# Designing a minibinder for the strand edge of a thioesterase

The surface this binder covers is a strand near the target's N-terminus, with a helix on one side and more strands on the other. The target is a thioesterase from an unclassified member of the Bdellovibrionales, and the minibinder is 92 residues long.

Target sequence: MSKHQKHIWHFTVLEDHLDSFSHMNHATYLQLFEQARWELVTERGYGLKKILATQIGPTILEAHIHYNRELLLRENITIETECTEYRRKIGKIFQRMINSQGQEAATLEIKLGLFDLKTRKLIAPTNEWLHAIDAESL

Starting binder: GPKATRELAGTTYTLSLSLDKKGNLVVTLRDSDGKDHIATLENANVKEYVEKLKSVDFKAFGNNVVITLEDKDGTILRISAPASRFGLDLSQ

A model of the two together, with the target as the first chain:
């Protein structure tokens, strides 16, 4: 039986996400995608407090982003987050940003790994990390 | 349909899910006084899962309501929405 786990984060675009021309900078798209991932893992027990206590946290290895549509002030958007693969030391996360009209505003494909901050090396995923990103069934 | 009852910031709510005519997720939190606090969550793309809904649960996390649903096929969705979408303030 195939199991799918997806996180759907509802967010409202505010003034500090836009520049003086009411456009969202390309870096801000990445920041919102990142915030969606932090919301997921923190809610599931792997936020900053856990990282500081264990000295083990995620690091981004590769990001591939597509920009399709601009976002507007006060627009209610969603960001979907799903871990699609985790092999050896490398996980893959796919995210979609959906505007208020149901249209895909951006997508992000991430390769990441779990990083030991003391040794500064990638390590195999821990059970706690796999739980946090909904990858236990992969 | 499946429901859940939980306490958020000192008040007990019963959560239920439905779809509006456009297929948007309608989340109803009924408080202990019988008042409905309703959020319509557009673009969640959850119609097929709600139609096969097995269970629901919810909790507060920060000033968000986090809803977990599982369908009969074992798919699990986690939906996070600001409490303000329900007209609630969960900060204390």
């Amino acid at each position: 039986m195939s199991k799918h786990q997806k996180h759907i984060w509802h967010f409202t675009v505010l003034e500090d996400h836009l520049d003086s021309f009411s456009h969202m900078n390309h870096a801000t798209y990445l920041q919102l995608f990142e915030q969606a991932r932090w919301e997921l893992v923190t809610e599931r027990g792997y936020g900053l407090k856990k990282i500081l206590a264990t000295q083990i946290g995620p690091t981004i290895l590769e990001a591939h982003i597509h920009y399709n549509r601009e976002l507007l002030l006060r627009e209610n958007i969603t960001i979907e987050t799903e871990c699609t693969e985790y092999r050896r030391k490398i996980g893959k996360i796919f995210q979609r940003m959906i505007n208020s009209q149901g249209q895909e505003a951006a997508t992000l494909e991430i390769k990441l790994g779990l990083f030991d901050l003391k040794t500064r090396k990638l390590i195999a995923p821990t059970n706690e990390w796999l739980h946090a990103i909904d990858a236990e069934s992969l | 349909g499946p429901k859940a009852t939980r306490e958020l910031a000192g008040t007990t709510y019963t959560l239920s899910l439905s779809l509006d005519k456009k297929g948007n997720l309608v989340v109803t939190l009924r408080d202990s006084d019988g008042k409905d606090h309703i959020a319509t969550l557009e673009n969640a793309n959850v119609k097929e899962y709600v139609e096969k809904l097995k269970s629901v649960d919810f909790k507060a996390f920060g000033n968000n309501v986090v809803i977990t649903l599982e369908d009969k096929d074992g798919t699990i969705l986690r939906i996070s929405a600001p409490a303000s979408r329900f007209g609630l303030d969960l900060s204390q």

At the start, binder residues Ile76, Arg78 and Ser80 pair backbone to backbone with the target between His4 and His10. The binder's Leu41, Ala81 and Pro82 gather around target His10, while its Lys59, Phe61 and Val66 rest on the target helix at Glu43.

What each sequence change does is inferred from how a predictive model rates the interface, so structures and outcomes alike are computed rather than measured. Each round makes one or more swaps in the best binder so far, called the reference.

## The binder's loop and the head of its helix

Round 1 swaps Glu42 to Val. Once it is introduced, the predicted interaction with the target weakens. Glu42 sits in a loop and only grazes target His10 and Thr78, yet with valine the binder cannot be placed reliably. Such faint contacts do not explain the loss.

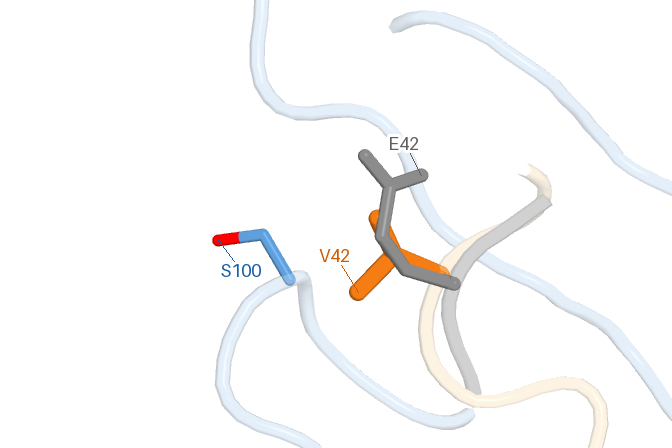
Glu42 to Val near target Ser100, with the old side chain in gray, the new one in orange and target residues in blue. These views use one predicted model apiece and draw its polar contacts as dashes; only those that persist from model to model count as bonds in the text.

Round 2 tries Asn45 to Ser. If this swap is made, the binder is expected to bind better. Asn45, at the head of the helix, hardly reaches target Glu80, Arg96 and Ile98, whereas serine hydrogen-bonds to that glutamate. The binder's Asn43 also shifts, leaving the backbone of target Asn99, Ser100 and Gly102 to lie against target Ile8 and bond with target Thr78 and Glu80. The smaller side chain probably lets this polar network form. Ser45 joins the reference.

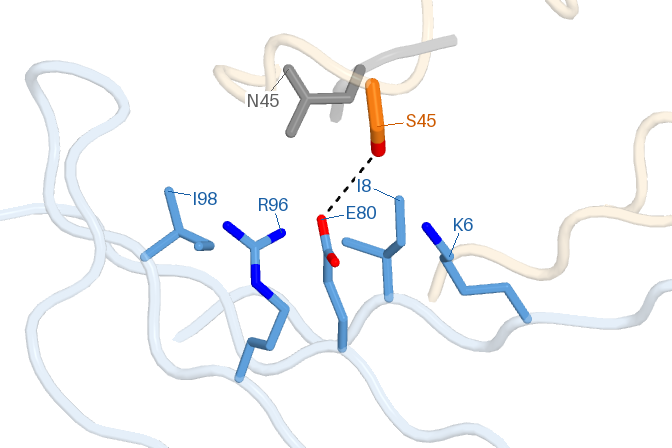
Asn45 to Ser, with target Lys6, Ile8, Glu80, Arg96 and Ile98.

## The pairing strand and the loop beyond it

In round 3, Ser80 to Val appears to impair predicted binding. The backbone bonds to target Ile8 and His10 survive, valine adds contact with target His7 and Trp9, and binder Ile79 meets target Ile8. However, Asn43 loses its bond to target Glu80. Valine usually suits a strand, but its branched shape may fit this spot poorly.

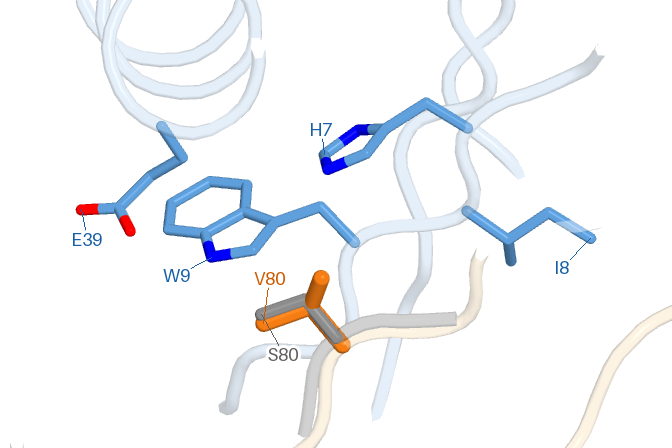
Ser80 to Val, with target His7, Ile8, Trp9 and Glu39.

Once round 4 introduces Ile76 to Thr, the modelled interaction strengthens. Isoleucine simply leans on target Gln5. Threonine hydrogen-bonds to it through both side chain and backbone, and stays paired with target Lys6, though binder Arg78 slips off target Asp134. Threonine keeps the branching that strands like while offering a polar neighbor a hydroxyl, a likely reason for the gain. The reference now carries Ser45 and Thr76.

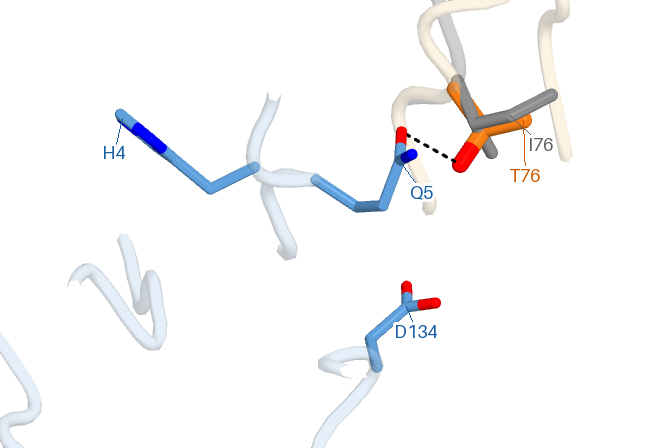
Ile76 to Thr, with target His4, Gln5 and Asp134.

Round 5 changes Arg85 to Ala, and the binder is predicted to bind far worse. Arg85, in the loop after the pairing strand, only brushes target His10 and Asn76. Trimming it to a methyl group leaves no dependable model of the complex, a larger effect than those contacts can account for.

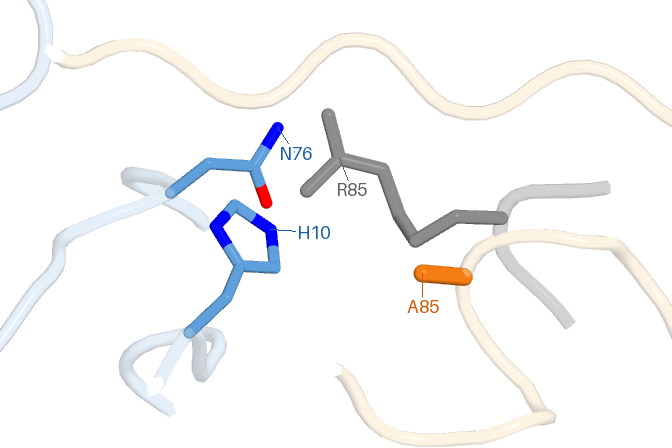
Arg85 to Ala, with target His10 and Asn76.

In round 6, Thr75 to Asp appears to have essentially no effect on predicted binding. Threonine rests against target Lys3. Aspartate instead contacts target His4 and bonds to its backbone, as does the backbone of binder Thr76. This looks like an even trade along the target's tail, and the reference keeps Thr75.

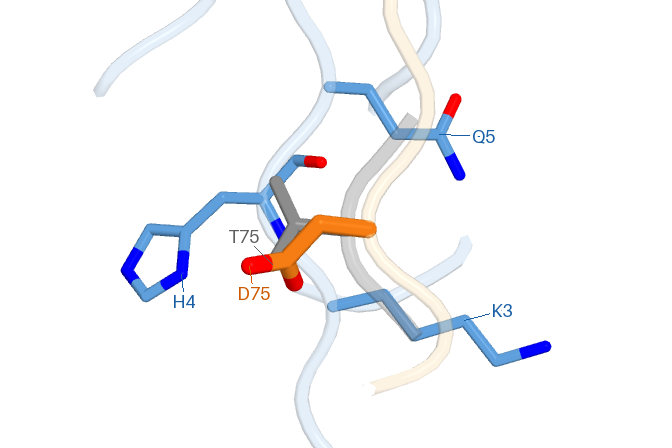
Thr75 to Asp, with target Lys3, His4 and Gln5.

## The two flanks of the strand pair

Once Phe61 to Met is introduced in round 7, the computed interaction weakens sharply. Both side chains lie on Thr42 and Glu43 of the target helix. The variant even adds hydrogen bonds, from binder Lys59 to the backbone of target Glu43 and from binder Asn64 to target Glu39. The contacts leave the drop unexplained, though a rigid, flat ring may cover the helix better than a flexible chain.

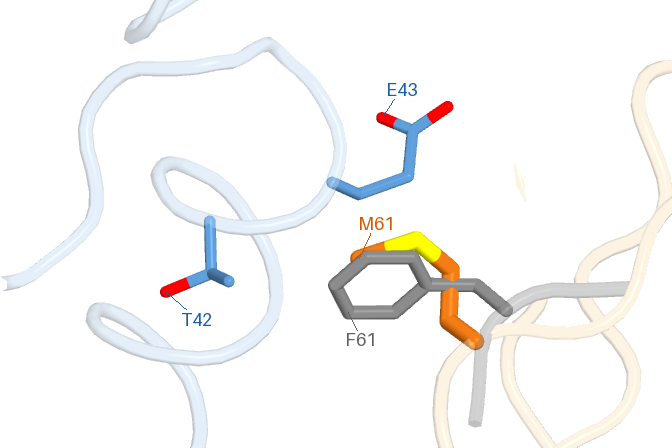
Phe61 to Met, with target Thr42 and Glu43.

Round 8 takes Ser45 to Val. If this swap is made, the binder is expected to bind far worse. Valine touches target Ile8 but has no hydroxyl for target Glu80, and binder Asn43 loses its hold on both. A new bond from Asn64 to target Glu39 does not compensate. Valine seems to displace its neighbor and undo the polar network.

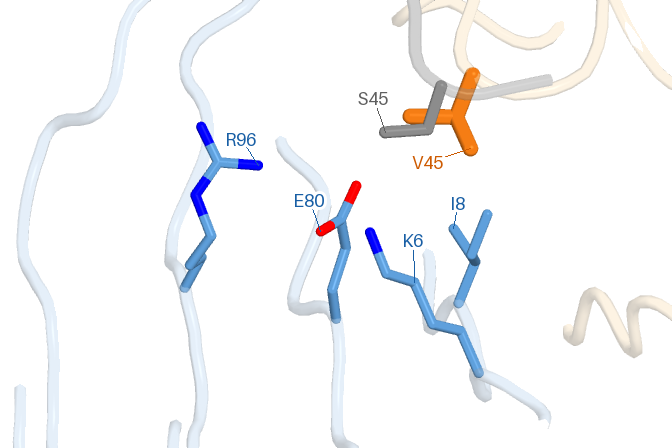
Ser45 to Val, with target Lys6, Ile8, Glu80 and Arg96.

## Across the rim and the center

Round 9 combines Glu42 to Val, Thr75 to Asp and Arg85 to Phe, which together appear to impair predicted binding. Val42 stays at the fringe, Asp75 again trades target Lys3 for His4, and Phe85 settles against target His10 and Asn76, which arginine only skimmed. Val42 is a suspect, given round 1, but Phe85 has no separate test.

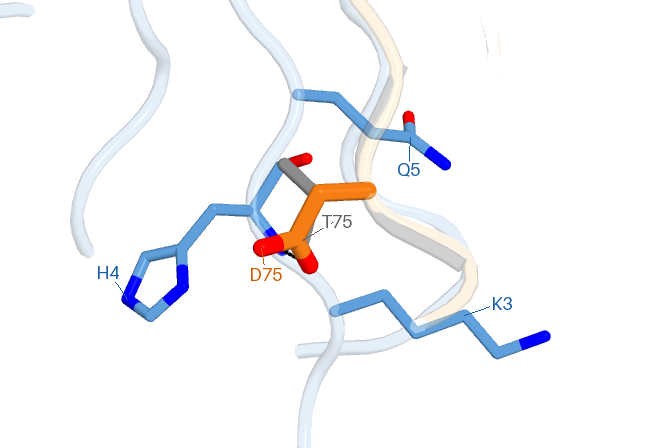
Thr75 to Asp in the combined variant, with target Lys3, His4 and Gln5.

Once round 10 introduces Glu42 to Phe, Phe61 to Leu and Arg78 to Gln, the predicted interaction weakens greatly. In the reference, Glu42 is peripheral, Phe61 covers the target helix, and Arg78 stretches across target His7 and Arg44. The variant has no trustworthy placement. Losing both the ring and the long arginine could remove support, but the blame cannot be divided.

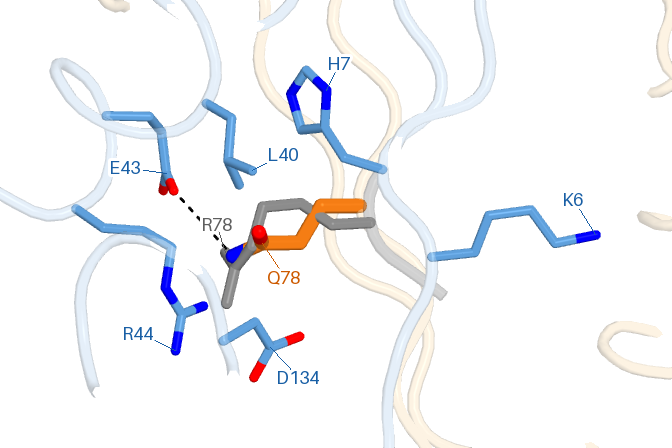
Arg78 to Gln, with target residues including His7, Arg44 and Asp134.

Round 11 makes Asp20 to Asn, Lys52 to Phe and Asp73 to Lys. With these, the binder is expected to bind far worse. Positions 20 and 52 make no lasting contact before or after, and position 73 only grazes target Lys3, so the contacts offer no explanation. Placing a positive charge near that lysine is one possible cost.

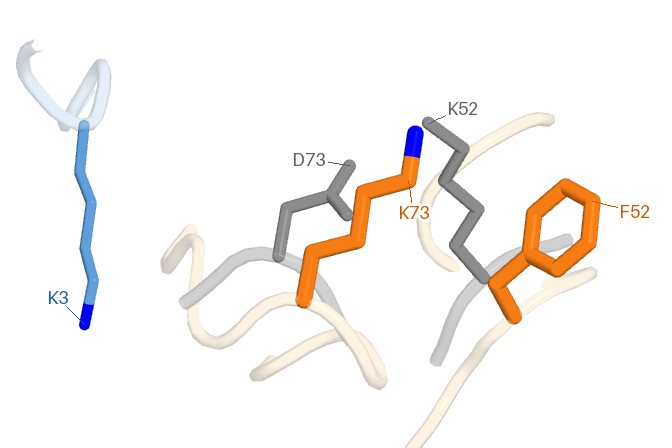
Asp73 to Lys and Lys52 to Phe, with target Lys3.

In round 12, Ser45 to Val, Asn64 to Val and Arg78 to Phe appear to impair modelled binding severely. Hydrophobic groups replace the hydroxyl bonded to target Glu80, the amide near target Trp9 and Glu39, and the arginine over target His7 and Arg44. No convincing complex emerges. Val45 is already costly alone, so the share of the other swaps is unknown.

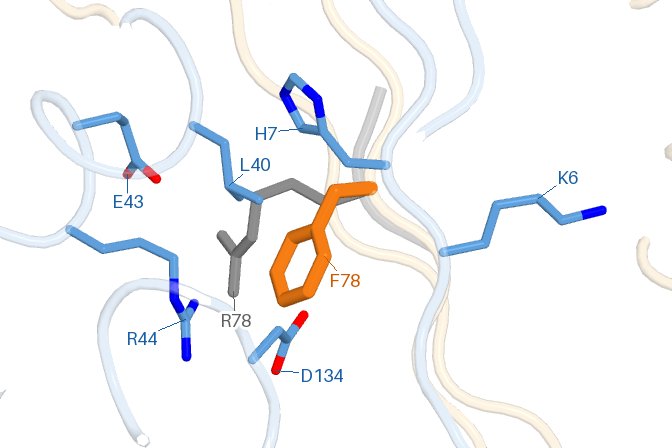
Arg78 to Phe, overlaid on the reference's pose, with target residues including His7, Arg44 and Asp134.

Once Glu42 to Ala, Asn43 to Asp and Thr76 to Ile are introduced in round 13, the computed interaction weakens greatly. Ala42 remains marginal. Asp43 keeps asparagine's contacts with target Ile8 and Thr78, but faces target Glu80 with a like charge where there was a hydrogen bond. Ile76 gives up the bonds to target Gln5, reversing round 4. Repulsion plausibly adds to that cost.

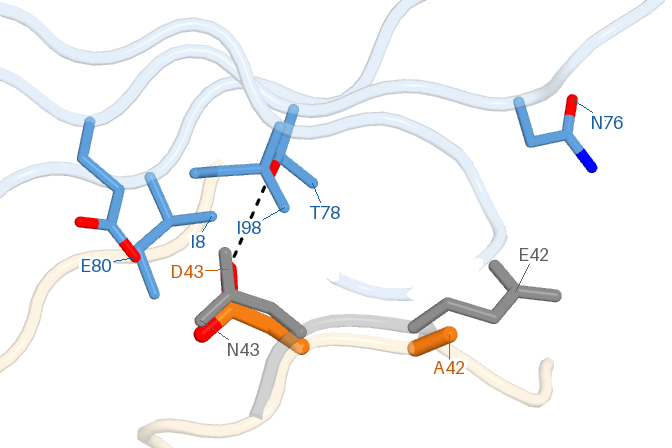
Asn43 to Asp and Glu42 to Ala, with target residues including Ile8, Thr78 and Glu80.

## Along the target strand, from His7 to His10

Round 14 swaps Leu41 to Gln. If it is made, the binder is predicted to bind far worse. Leu41 extends from a binder strand to press on target His10, and with glutamine the binder's position becomes uncertain. The histidine ring may need a nonpolar surface here, or leucine may help hold the binder's own shape.

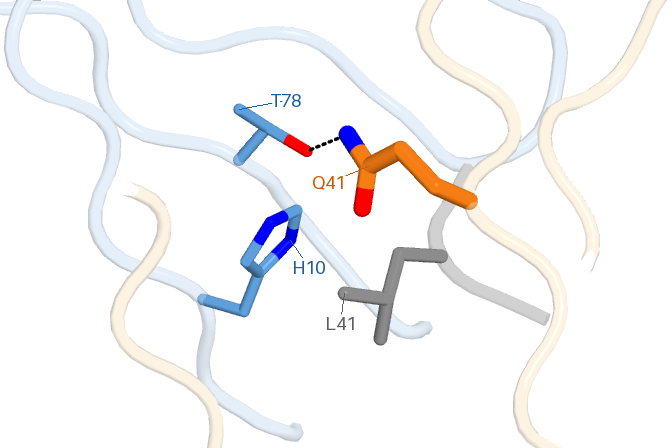
Leu41 to Gln, with target His10 and Thr78.

In round 15, Leu41 to Trp, Ser45 to Asp and Arg78 to Lys appear to impair predicted binding severely. There is no reliable structure from which to read new contacts. Tryptophan could crowd target His10, aspartate could repel target Glu80, and lysine lacks arginine's flat tip to lay on target His7, but none is tested alone.

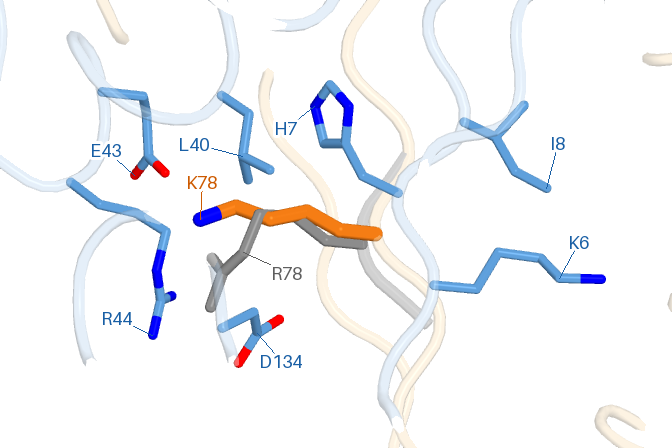
Arg78 to Lys, overlaid on the reference's pose, with target residues including His7, Arg44 and Asp134.

Once round 16 introduces Arg78 to Val, the modelled interaction weakens. Valine preserves the backbone pairing with target Lys6 and Ile8 and still touches target His7, but it cannot reach target Arg44. That removes a close approach of positive charges along with the packing, which suggests that arginine's reach is worth more than the repulsion costs.

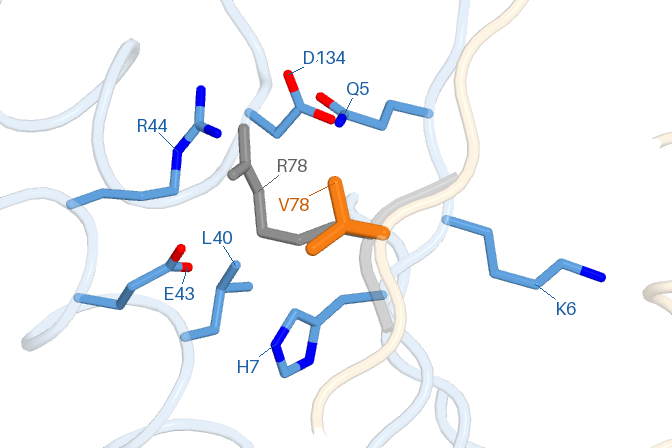
Arg78 to Val, with target residues including Lys6, His7 and Arg44.

Round 17 brings Leu41 to Ile, Leu77 to Ile and Arg85 to Glu. If these are made, the binder is expected to bind worse. Ile41 still meets target His10, and Glu85 gains hydrogen bonds to target His10 and Thr12. But Ile77 and Asn43 both lose touch with target Ile8, and Arg78 leaves target Arg44 for a salt bridge with target Glu39. The lost packing may outweigh the new polar contacts.

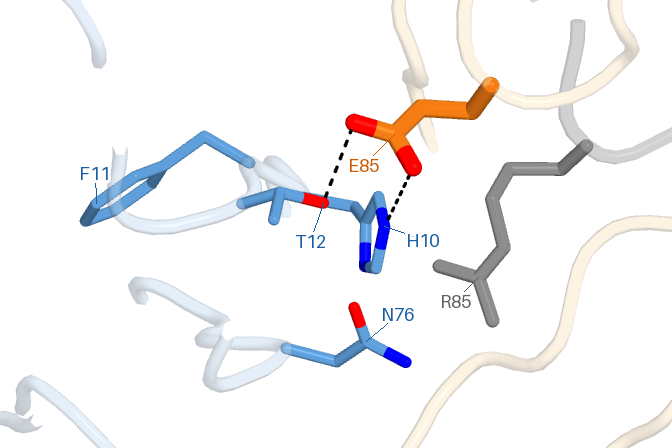
Arg85 to Glu, with target His10, Phe11, Thr12 and Asn76.

Round 18 repeats Ser80 to Val, now with Thr76 present, and it appears to impair predicted binding greatly. Valine again keeps serine's backbone bonds and adds contact with target His7 and Trp9. This time nothing is lost elsewhere, so the broken Asn43 bond of round 3 cannot explain both results. A poor steric fit remains a guess.

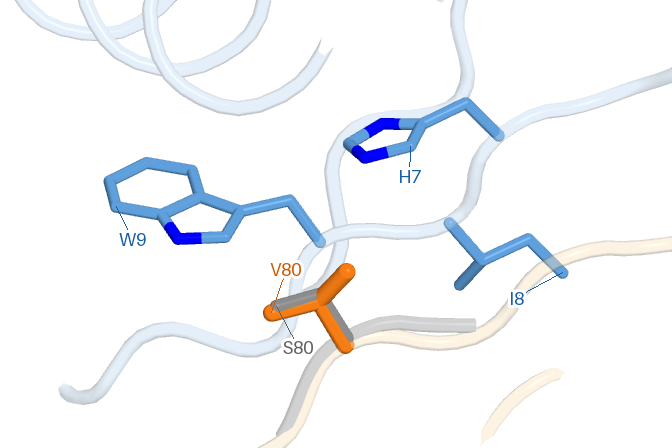
Ser80 to Val, with target His7, Ile8 and Trp9.

Once round 19 introduces Ala44 to Glu, Val46 to Tyr and Asn64 to Arg, the predicted interaction strengthens greatly. The old side chains had little or no contact with the target. Now Glu44, in the loop, forms a salt bridge with target Arg96 despite lying near target Glu80. Tyr46 reaches from the helix to cover target Ile8 and His10, hydrogen-bonding to the histidine. Arg64, on a strand, lies against target Trp9, bonds to the backbone of target His10 and forms a salt bridge with target Glu39.

Elsewhere, Arg78 regains its packing against target Asp134, and Ser45 lets go of target Glu80. Longer side chains with matching chemistry seem to fill unused space, though no single swap can claim the credit. All three enter the reference.

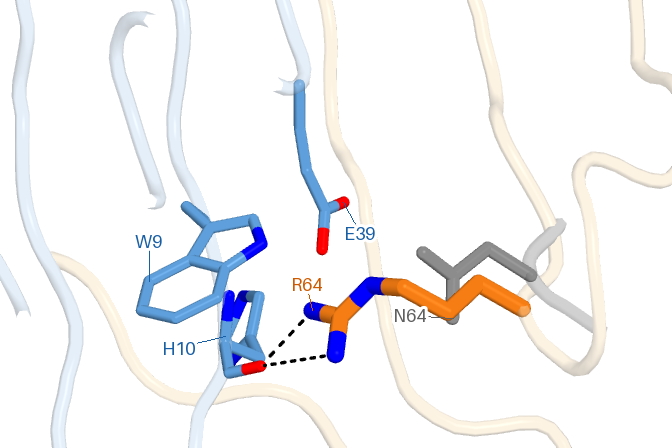
Asn64 to Arg, with target Trp9, His10 and Glu39.

## The whole interface

The round 19 design is the best overall, carrying Ala44 to Glu, Asn45 to Ser, Val46 to Tyr, Asn64 to Arg and Ile76 to Thr. It is predicted to bind far better than the starting binder, and its interface is modelled with confidence.

Final binder: GPKATRELAGTTYTLSLSLDKKGNLVVTLRDSDGKDHIATLENESYKEYVEKLKSVDFKAFGNRVVITLEDKDGTTLRISAPASRFGLDLSQ

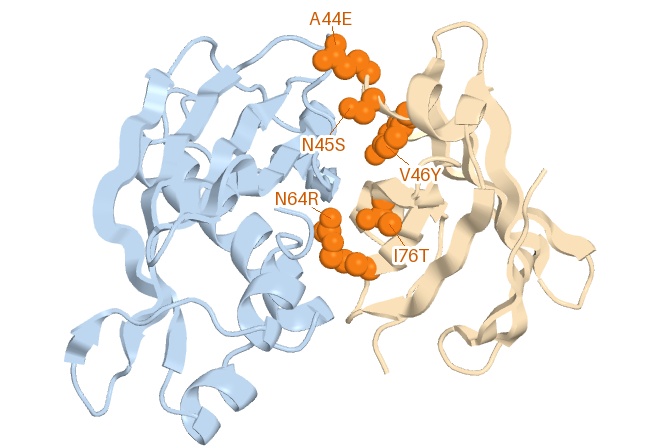
The final complex, with the target in pale blue, the binder in pale orange and side chains that differ from the start as orange spheres.

The predictions favor a binder strand paired with the target from Lys6 to His10. Along it they prefer a hydroxyl at binder position 76 for target Gln5, a long arginine at 78 reaching target His7, Arg44 and Asp134, and a small serine at 80. Beside it they favor nonpolar Leu41 on target His10, aromatic Phe61 on the target helix, and compact polar residues at 43 and 45. In the final model, Asn43 bonds to target Thr78 and Glu80, and Ser45 to target Lys6. As a group, Glu44, Tyr46 and Arg64 are favored too, supplying opposite charges for target Arg96 and Glu39 and a ring for target Ile8 and His10.

The predictions argue against valine at binder positions 42, 45, 78 and 80, glutamine at 41, methionine at 61 and alanine at 85. Aspartate at 43 or 45, near target Glu80, also looks risky, though that evidence comes only from combined swaps.